# Fitting a nanobody to a putative quinol monooxygenase

How do you cover a greasy protein surface when charged groups are scattered through it? This site on a putative quinol monooxygenase from Paracoccus mixes phenylalanine, isoleucine and methionine with glutamate, lysine and histidine. A binder has to shield the hydrophobic side chains from water while leaving the polar ones either solvated or paired.

The target sequence is: MYKFIITIDCQPGTRSQILARAPAAQAATRAEPGCLAYDFYTCTDDPERLVFVETWKDRAAHDFHMEQPYTKAFIAFHEQFHRHFTFETINVAG

The starting binder, a 113-residue nanobody, is: QVQLVESGGGLVQPGRSLRLSCAASGYDISNFIAAWYRQAPGKQRELVASISGRGNTDYADSVKGRFTISRDNGKNTVYLQMNSLKPEDTAVYYCNVVLGRYWGQGTQVTVSS

The two are predicted to dock like this:
């Protein structure tokens, strides 16, 4: 099991633009056979914070996701609004 | 299959320069954030520099004014120019693209007399 967590501090006023595209990205991604979870979260008291939490069956499932045109378009779109970001990769055996 | 291959590391004396390259294959990195990280023995991996698909750059305070990240999208390649190297810059340098999703194997940079 492969988990990927991206924390983004958005440029002021831009989080809503990313969130507007979230339902379509989630619907397409959650339909992929190897997607176990694909969730976006906001901080209750930080209007610029956005967190992506992704859980994949294995690395192959994540690689499949990364090749999809809708994935490439969504990532290229939201990366333009990042002021700051961090990420964590968690590999859980079993 | 996606591969990132770093090159340009080595052993150099303090004050010298190195240029690292990260050549990507199997994935077009043109529109995505690319970054250089480094990890010294016993320390956590740290961000050194990043460059957005639009060319906007950011640097760790410890390297500002000495290091320059750049990209050549025609070659699907990201560079790190490292000037005025110090012993503190000794680390394995890793190329990363798409916010931690793809990593190279790393290239060793050693700065010592």
């Amino acid at each position: 099991m492969y988990k990927f967590i991206i924390t983004i501090d958005c440029q002021p006023g831009t989080r809503s633009q990313i969130l507007a595209r979230a339902p379509a990205a989630q619907a397409a991604t959650r339909a992929e056979p190897g997607c176990l979870a694909y969730d976006f979260y906001t901080c209750t008291d930080d209007p610029e914070r956005l967190v992506f939490v992704e859980t994949w069956k294995d690395r192959a499932a994540h690689d499949f996701h990364m090749e999809q045109p809708y994935t490439k378009a969504f990532i290229a779109f939201h990366e333009q609004f990042h002021r700051h970001f961090t990420f964590e990769t968690i590999n859980v055996a079993g | 299959q996606v591969q990132l291959v770093e090159s340009g590391g080595g052993l150099v004396q303090p004050g010298r320069s190195l240029r690292l390259s990260c050549a990507a294959s199997g994935y077009d990195i043109s529109n995505f954030i690319a970054a250089w990280y480094r990890q010294a023995p016993g320390k956590q991996r740290e961000l050194v520099a990043s460059i957005s698909g639009r060319g906007n750059t950011d640097y760790a305070d410890s390297v500002k004014g000495r290091f320059t990240i750049s990209r050549d999208n025609g070659k699907n390649t990201v560079y790190l120019q490292m000037n005025s190297l110090k012993p503190e810059d000794t680390a394995v340098y890793y190329c990363n693209v798409v916010l931690g999703r793809y990593w190279g194997q790393g290239t060793q940079v050693t700065v010592s007399s």

All structures and outcomes here are computed predictions, untested by experiment. Numbering is sequential along each chain, with no antibody scheme applied. Each design is made from the best sequence so far, called the parent sequence, and compared with it.

## F32Y

With F32Y, predicted binding to the target drops. The binder's Phe32, in CDR1, lies against Lys72, Ile75, Ala76 and Glu79 on a target helix. Tyrosine keeps Ile75 and Glu79 but loses the others, suggesting that in these surroundings the added hydroxyl shifts the ring without finding a partner. The parent sequence stays.

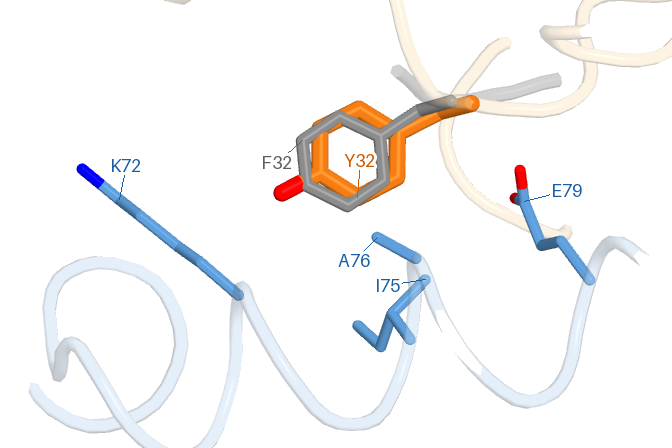
F32Y, with the old side chain in gray, the new one in orange, and target residues Lys72, Ile75, Ala76 and Glu79 in blue. Only one of the repeated predictions is pictured each time, with dashes for its possible hydrogen bonds; the discussion ignores those that don't recur across predictions.

## Y102F

The predicted affinity with Y102F exceeds that of the parent sequence. Either ring at this CDR3 position rests against the target's Met66, while elsewhere the binder's Leu99 loses contact with target His82. Phenylalanine may be the better neighbor for a nonpolar methionine, but the contacts do not clearly explain the gain. Y102F is carried forward.

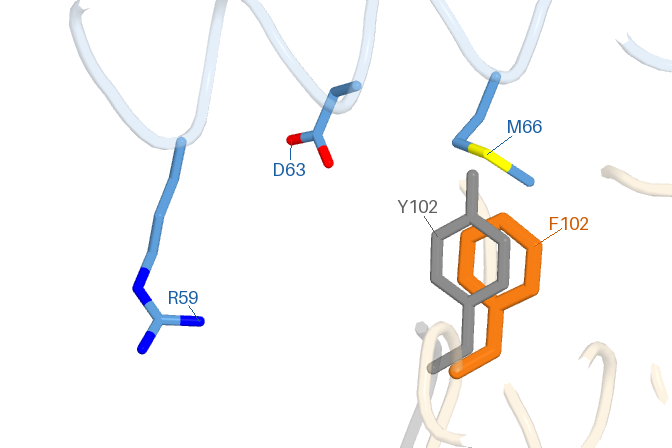
Y102F with target residues Arg59, Asp63 and Met66.

## R54Y

What R54Y does is sharply reduce predicted binding. The binder's Arg54, in CDR2, lies against the target's Gln80 and hydrogen-bonds to it. The variant has no reliably modelled binding position, so its contacts are unknown. A rigid ring may be unable to reproduce the reach of a flexible arginine, and Arg54 stays.

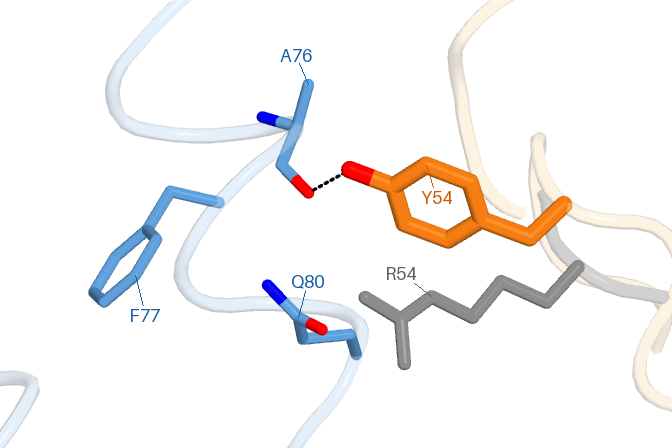
R54Y with target residues Ala76, Phe77 and Gln80.

## F32I

The F32I variant's affinity is estimated to be far lower than that of the parent sequence. Isoleucine is still hydrophobic, but it branches close to the backbone and probably cannot span the target helix from Lys72 to Glu79 as the flat ring does. No dependable complex emerges, and the mutation is dropped.

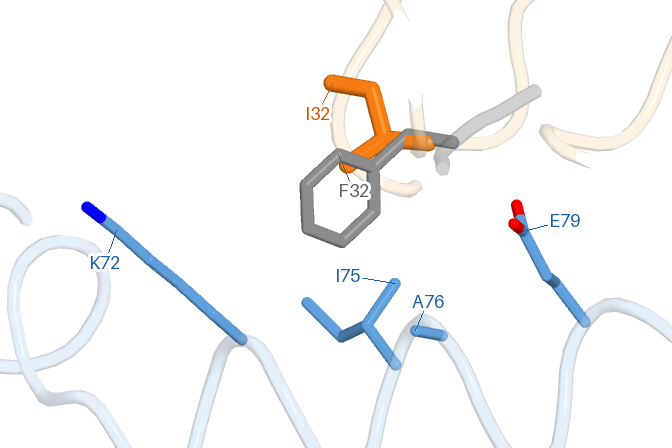
F32I with target residues Lys72, Ile75, Ala76 and Glu79.

## Y27R

Given Y27R, the variant is expected to fall far short of the parent sequence in binding. The binder's Tyr27, in CDR1, touches the target's Met66 and Lys72 and hydrogen-bonds to the Met66 backbone. Arginine removes the ring and could bring a positive charge near that lysine, though the variant's placement is too uncertain to confirm this. Tyr27 stays.

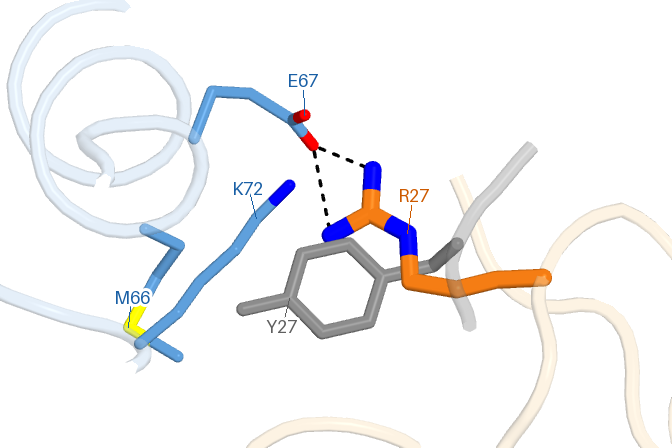
Y27R with target residues Met66, Glu67 and Lys72.

## F32L

With F32L, modelled binding drops steeply. The nanobody no longer settles convincingly on the target, so leucine is discarded too. Because leucine branches farther out than isoleucine, branch position alone seems an unlikely explanation. The target surface around Ile75 and Ala76 appears to prefer an aromatic face.

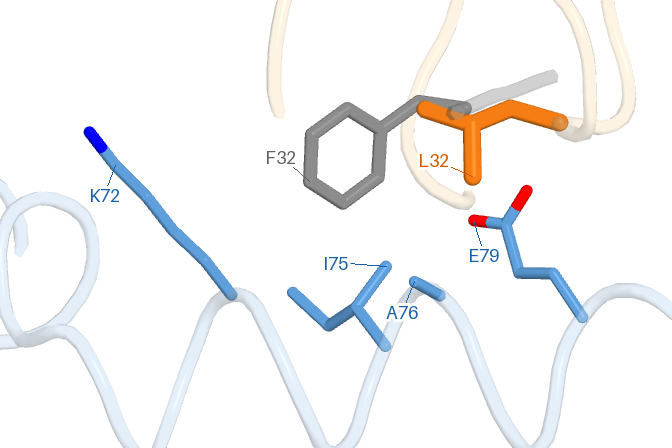
F32L with target residues Lys72, Ile75, Ala76 and Glu79.

## L99W

The computed affinity with L99W trails that of the parent sequence by a wide margin. The binder's Leu99, in CDR3, nestles between Ile6 and Phe85 on the target's strands and Glu79 on its helix. Tryptophan is plausibly too bulky for that space, although there is no trustworthy structure to show a clash. The mutation is not kept.

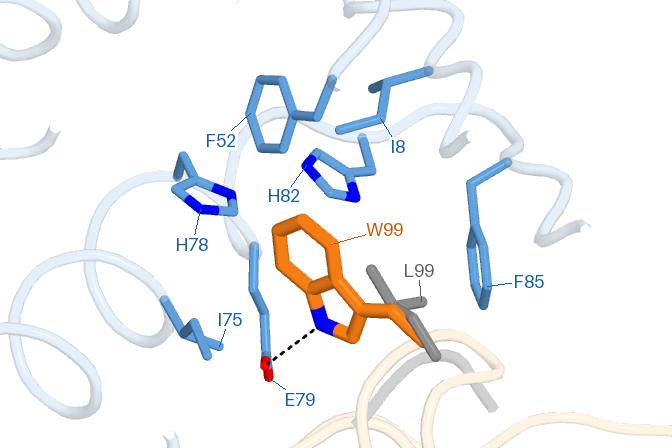
L99W with target residues including Ile75, Glu79, His82 and Phe85.

## I33G

The effect of I33G is to cut predicted binding severely. In the parent sequence, the CDR1 residue Ile33 contacts the target's Glu79 and Phe85, and its backbone hydrogen-bonds to Glu79. Glycine could in principle keep that bond, but it removes the side chain and may loosen the loop. The variant cannot be placed with confidence and is set aside.

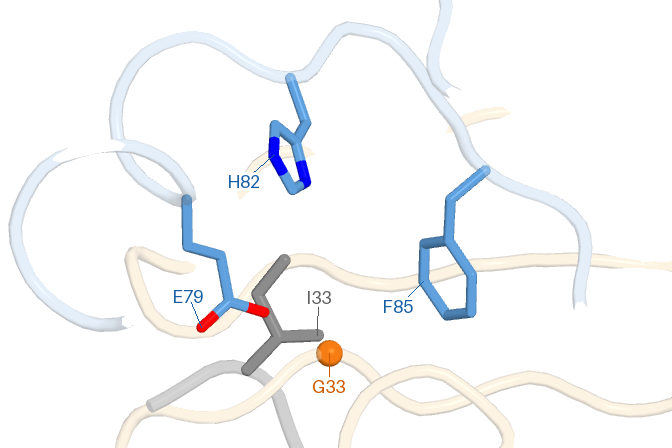
I33G with target residues Glu79, His82 and Phe85.

## S52N

The S52N variant's affinity is estimated to be higher than that of the parent sequence. The binder's Ser52, in CDR2, makes no lasting target contact, whereas the longer asparagine just grazes the target's Glu79 and Gln80. The binder's Ile33 also gains contact with target His82. These small changes may reflect a snugger fit at the end of the helix. S52N joins Y102F in the parent sequence.

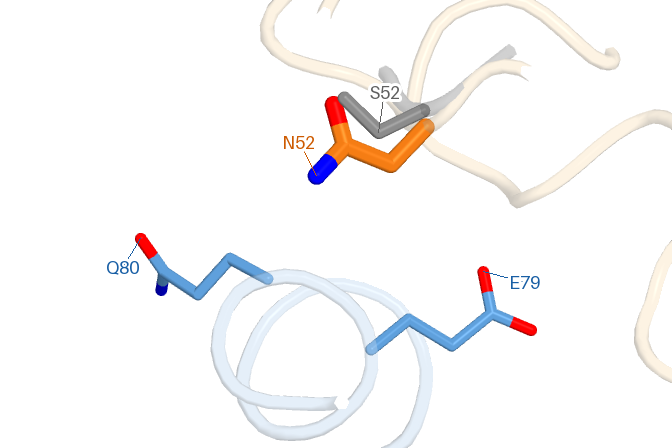
S52N with target residues Glu79 and Gln80.

## F32L, R54L and G100S

Given F32L, R54L and G100S, the variant is expected to bind far more weakly than the parent sequence. It gives up the ring on the target helix and the arginine bonded to target Gln80. It also adds a side chain at the binder's Gly100, which skims the target's Phe4, Phe87 and Thr89. No reliable complex results, and none of the mutations is kept. F32L was already costly alone, so the others cannot be judged.

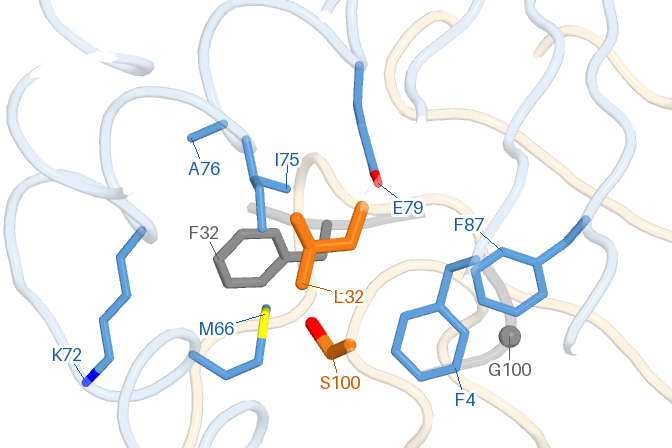
F32L and G100S with target residues including Phe4, Ile75, Glu79 and Phe87.

## Y27F, I33P and G100N

With Y27F, I33P and G100N, predicted binding falls sharply. Phenylalanine lacks the hydroxyl available for Tyr27's bond to the target's Met66 backbone. Proline has no backbone NH, which threatens the bond from binder position 33 to target Glu79, and asparagine adds bulk in place of Gly100. Any of these could matter, and the bound arrangement is unresolved. The parent sequence is unchanged.

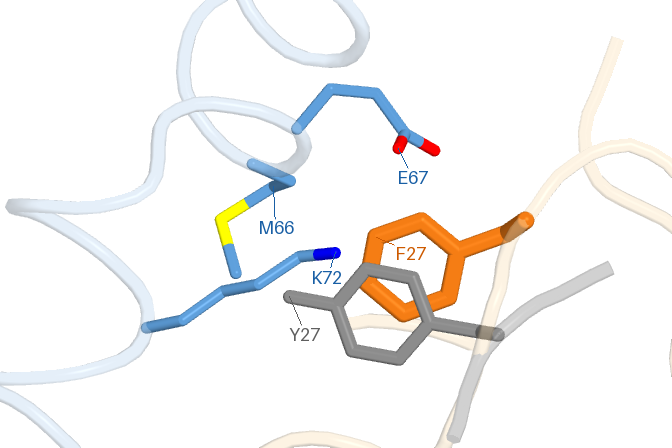
Y27F with target residues Met66, Glu67 and Lys72.

## L99S, R101I and F102L

The modelled affinity with L99S, R101I and F102L lags far behind that of the parent sequence. The binder's Arg101 forms a salt bridge with the target's Glu54, hydrogen-bonds to His62, and lies along Phe4, His62 and Met66. Isoleucine can make neither polar interaction. Meanwhile, serine shrinks the hydrophobic side chain at position 99, and leucine replaces the ring beside target Met66. The variant has no credible placement and is dropped, with the individual costs unknown.

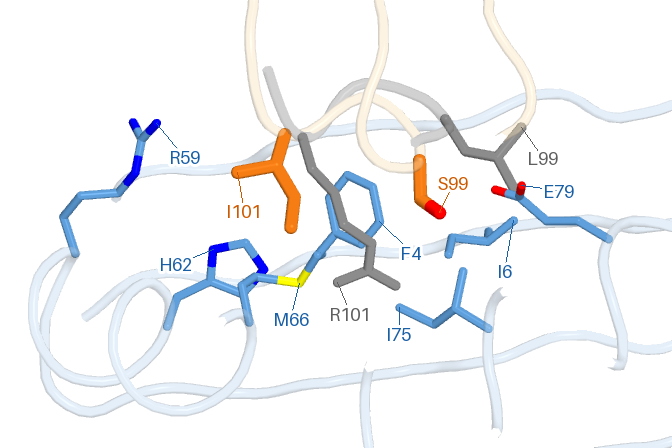
R101I and L99S, laid onto the earlier design's pose, with target residues including Phe4, Ile6, His62 and Met66.

## I33H, V98K and L99R

What I33H, V98K and L99R do together is greatly weaken predicted binding. The binder's Val98 sits against the target's Met66 and Ile75, while its Ile33 and Leu99 both meet target Glu79 and Phe85. Positive charge might look attractive near a glutamate, but burying polar groups among so many greasy neighbors probably costs more than it returns. The new contacts cannot be determined, and the parent sequence stands.

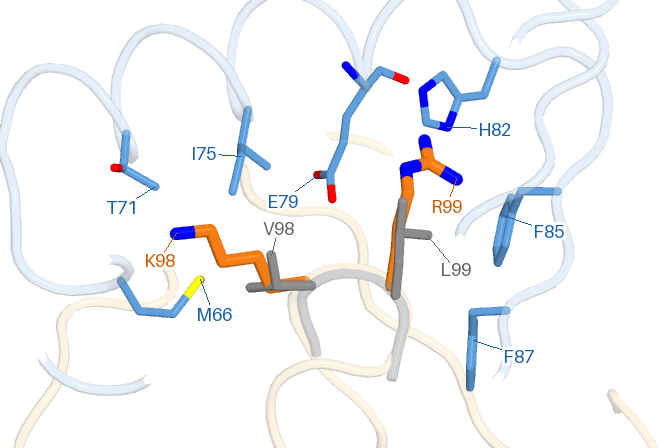
L99R and V98K, laid onto the earlier design's pose, with target residues including Met66, Ile75, Glu79 and Phe85.

## F32Y, I33V and L99I

The affinity of the variant with F32Y, I33V and L99I is estimated to be higher than that of the parent sequence. The binder's Tyr32 hydrogen-bonds to the backbone of target Lys72 and rests on Ile75 and Ala76. Val33 preserves the contacts of Ile33, including the backbone bond. Ile99 retains the target's Ile6, Glu79, Phe85 and Phe87, adds His82, and bonds to Glu79 through its own backbone.

Elsewhere, the binder's Asn31 meets target Ala76, and its Asn52 settles against target Gln80, bonding to that residue's backbone. The binder's Tyr27 loses its hydrogen bond and its contacts with target Met66 and Glu67.

F32Y alone was unfavorable in the starting sequence, so altered neighbors may now let its hydroxyl find a partner. No single mutation can take the credit, and all three are carried forward.

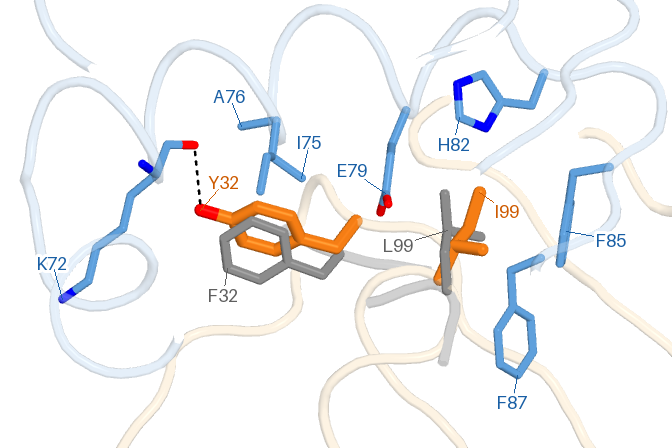
L99I and F32Y with target residues including Lys72, Glu79, His82 and Phe85.

## N56S

Given N56S, the variant is expected to roughly equal the parent sequence in binding. Both asparagine and serine at this CDR2 position only brush Gln11 on a target loop, so there seems little to gain or lose. Asn56 stays.

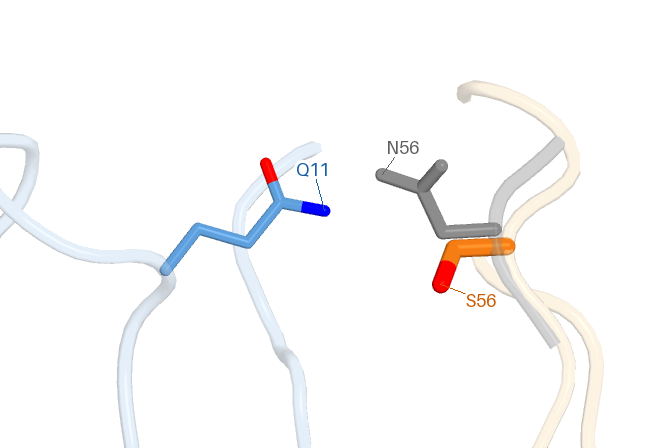
N56S with target residue Gln11.

## S30K

With S30K, predicted binding stays about level. Neither serine nor lysine at this CDR1 position makes a persistent target contact, and the new charge presumably remains in water. The parent sequence is retained.

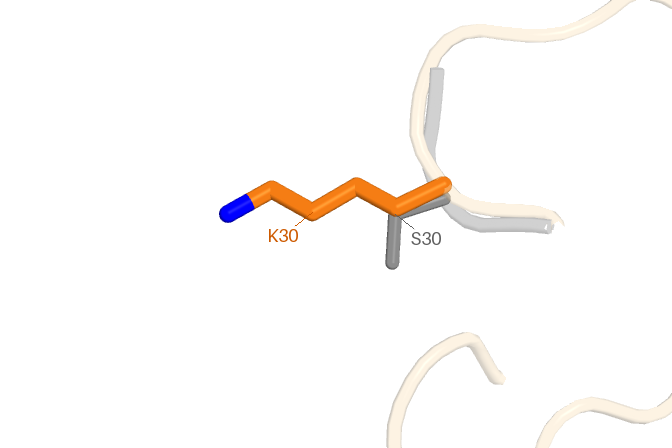
S30K, with no target residue close enough to be drawn.

## The final design

The best design carries F32Y, I33V, S52N, L99I and Y102F. It is predicted to bind far better than the starting nanobody, and its interface is modelled with confidence.

Its sequence is: QVQLVESGGGLVQPGRSLRLSCAASGYDISNYVAAWYRQAPGKQRELVASINGRGNTDYADSVKGRFTISRDNGKNTVYLQMNSLKPEDTAVYYCNVVIGRFWGQGTQVTVSS

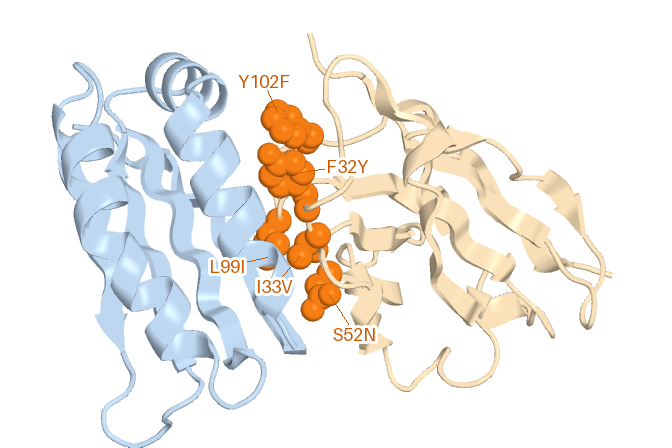
The whole final complex, with the target in pale blue, the binder in pale orange, and side chains that differ from the start as orange spheres.

## What this target wants from a binder

The predictions favor a compact hydrophobic center. The binder's Val33, Val98 and Ile99 together cover the target's Ile6, Ile75, Phe85 and Phe87, while backbone hydrogen bonds from positions 33 and 99 satisfy target Glu79. Binder position 32 does best with an aromatic ring against the helix, with tyrosine favored only in the design that also has Val33 and Ile99. At position 102, phenylalanine is preferred to tyrosine beside target Met66.

Around that center, the models favor Asn52 and Arg54 beside target Gln80, and Tyr27 beside target Lys72. They also retain Arg101 paired with the target's Glu54 and His62, although that arginine is never changed alone.

The changes to avoid in the binder, by these predictions, are aliphatic residues at 32, glycine at 33, tryptophan at 99, arginine at 27, tyrosine at 54, and a cluster of polar or charged side chains in the hydrophobic center.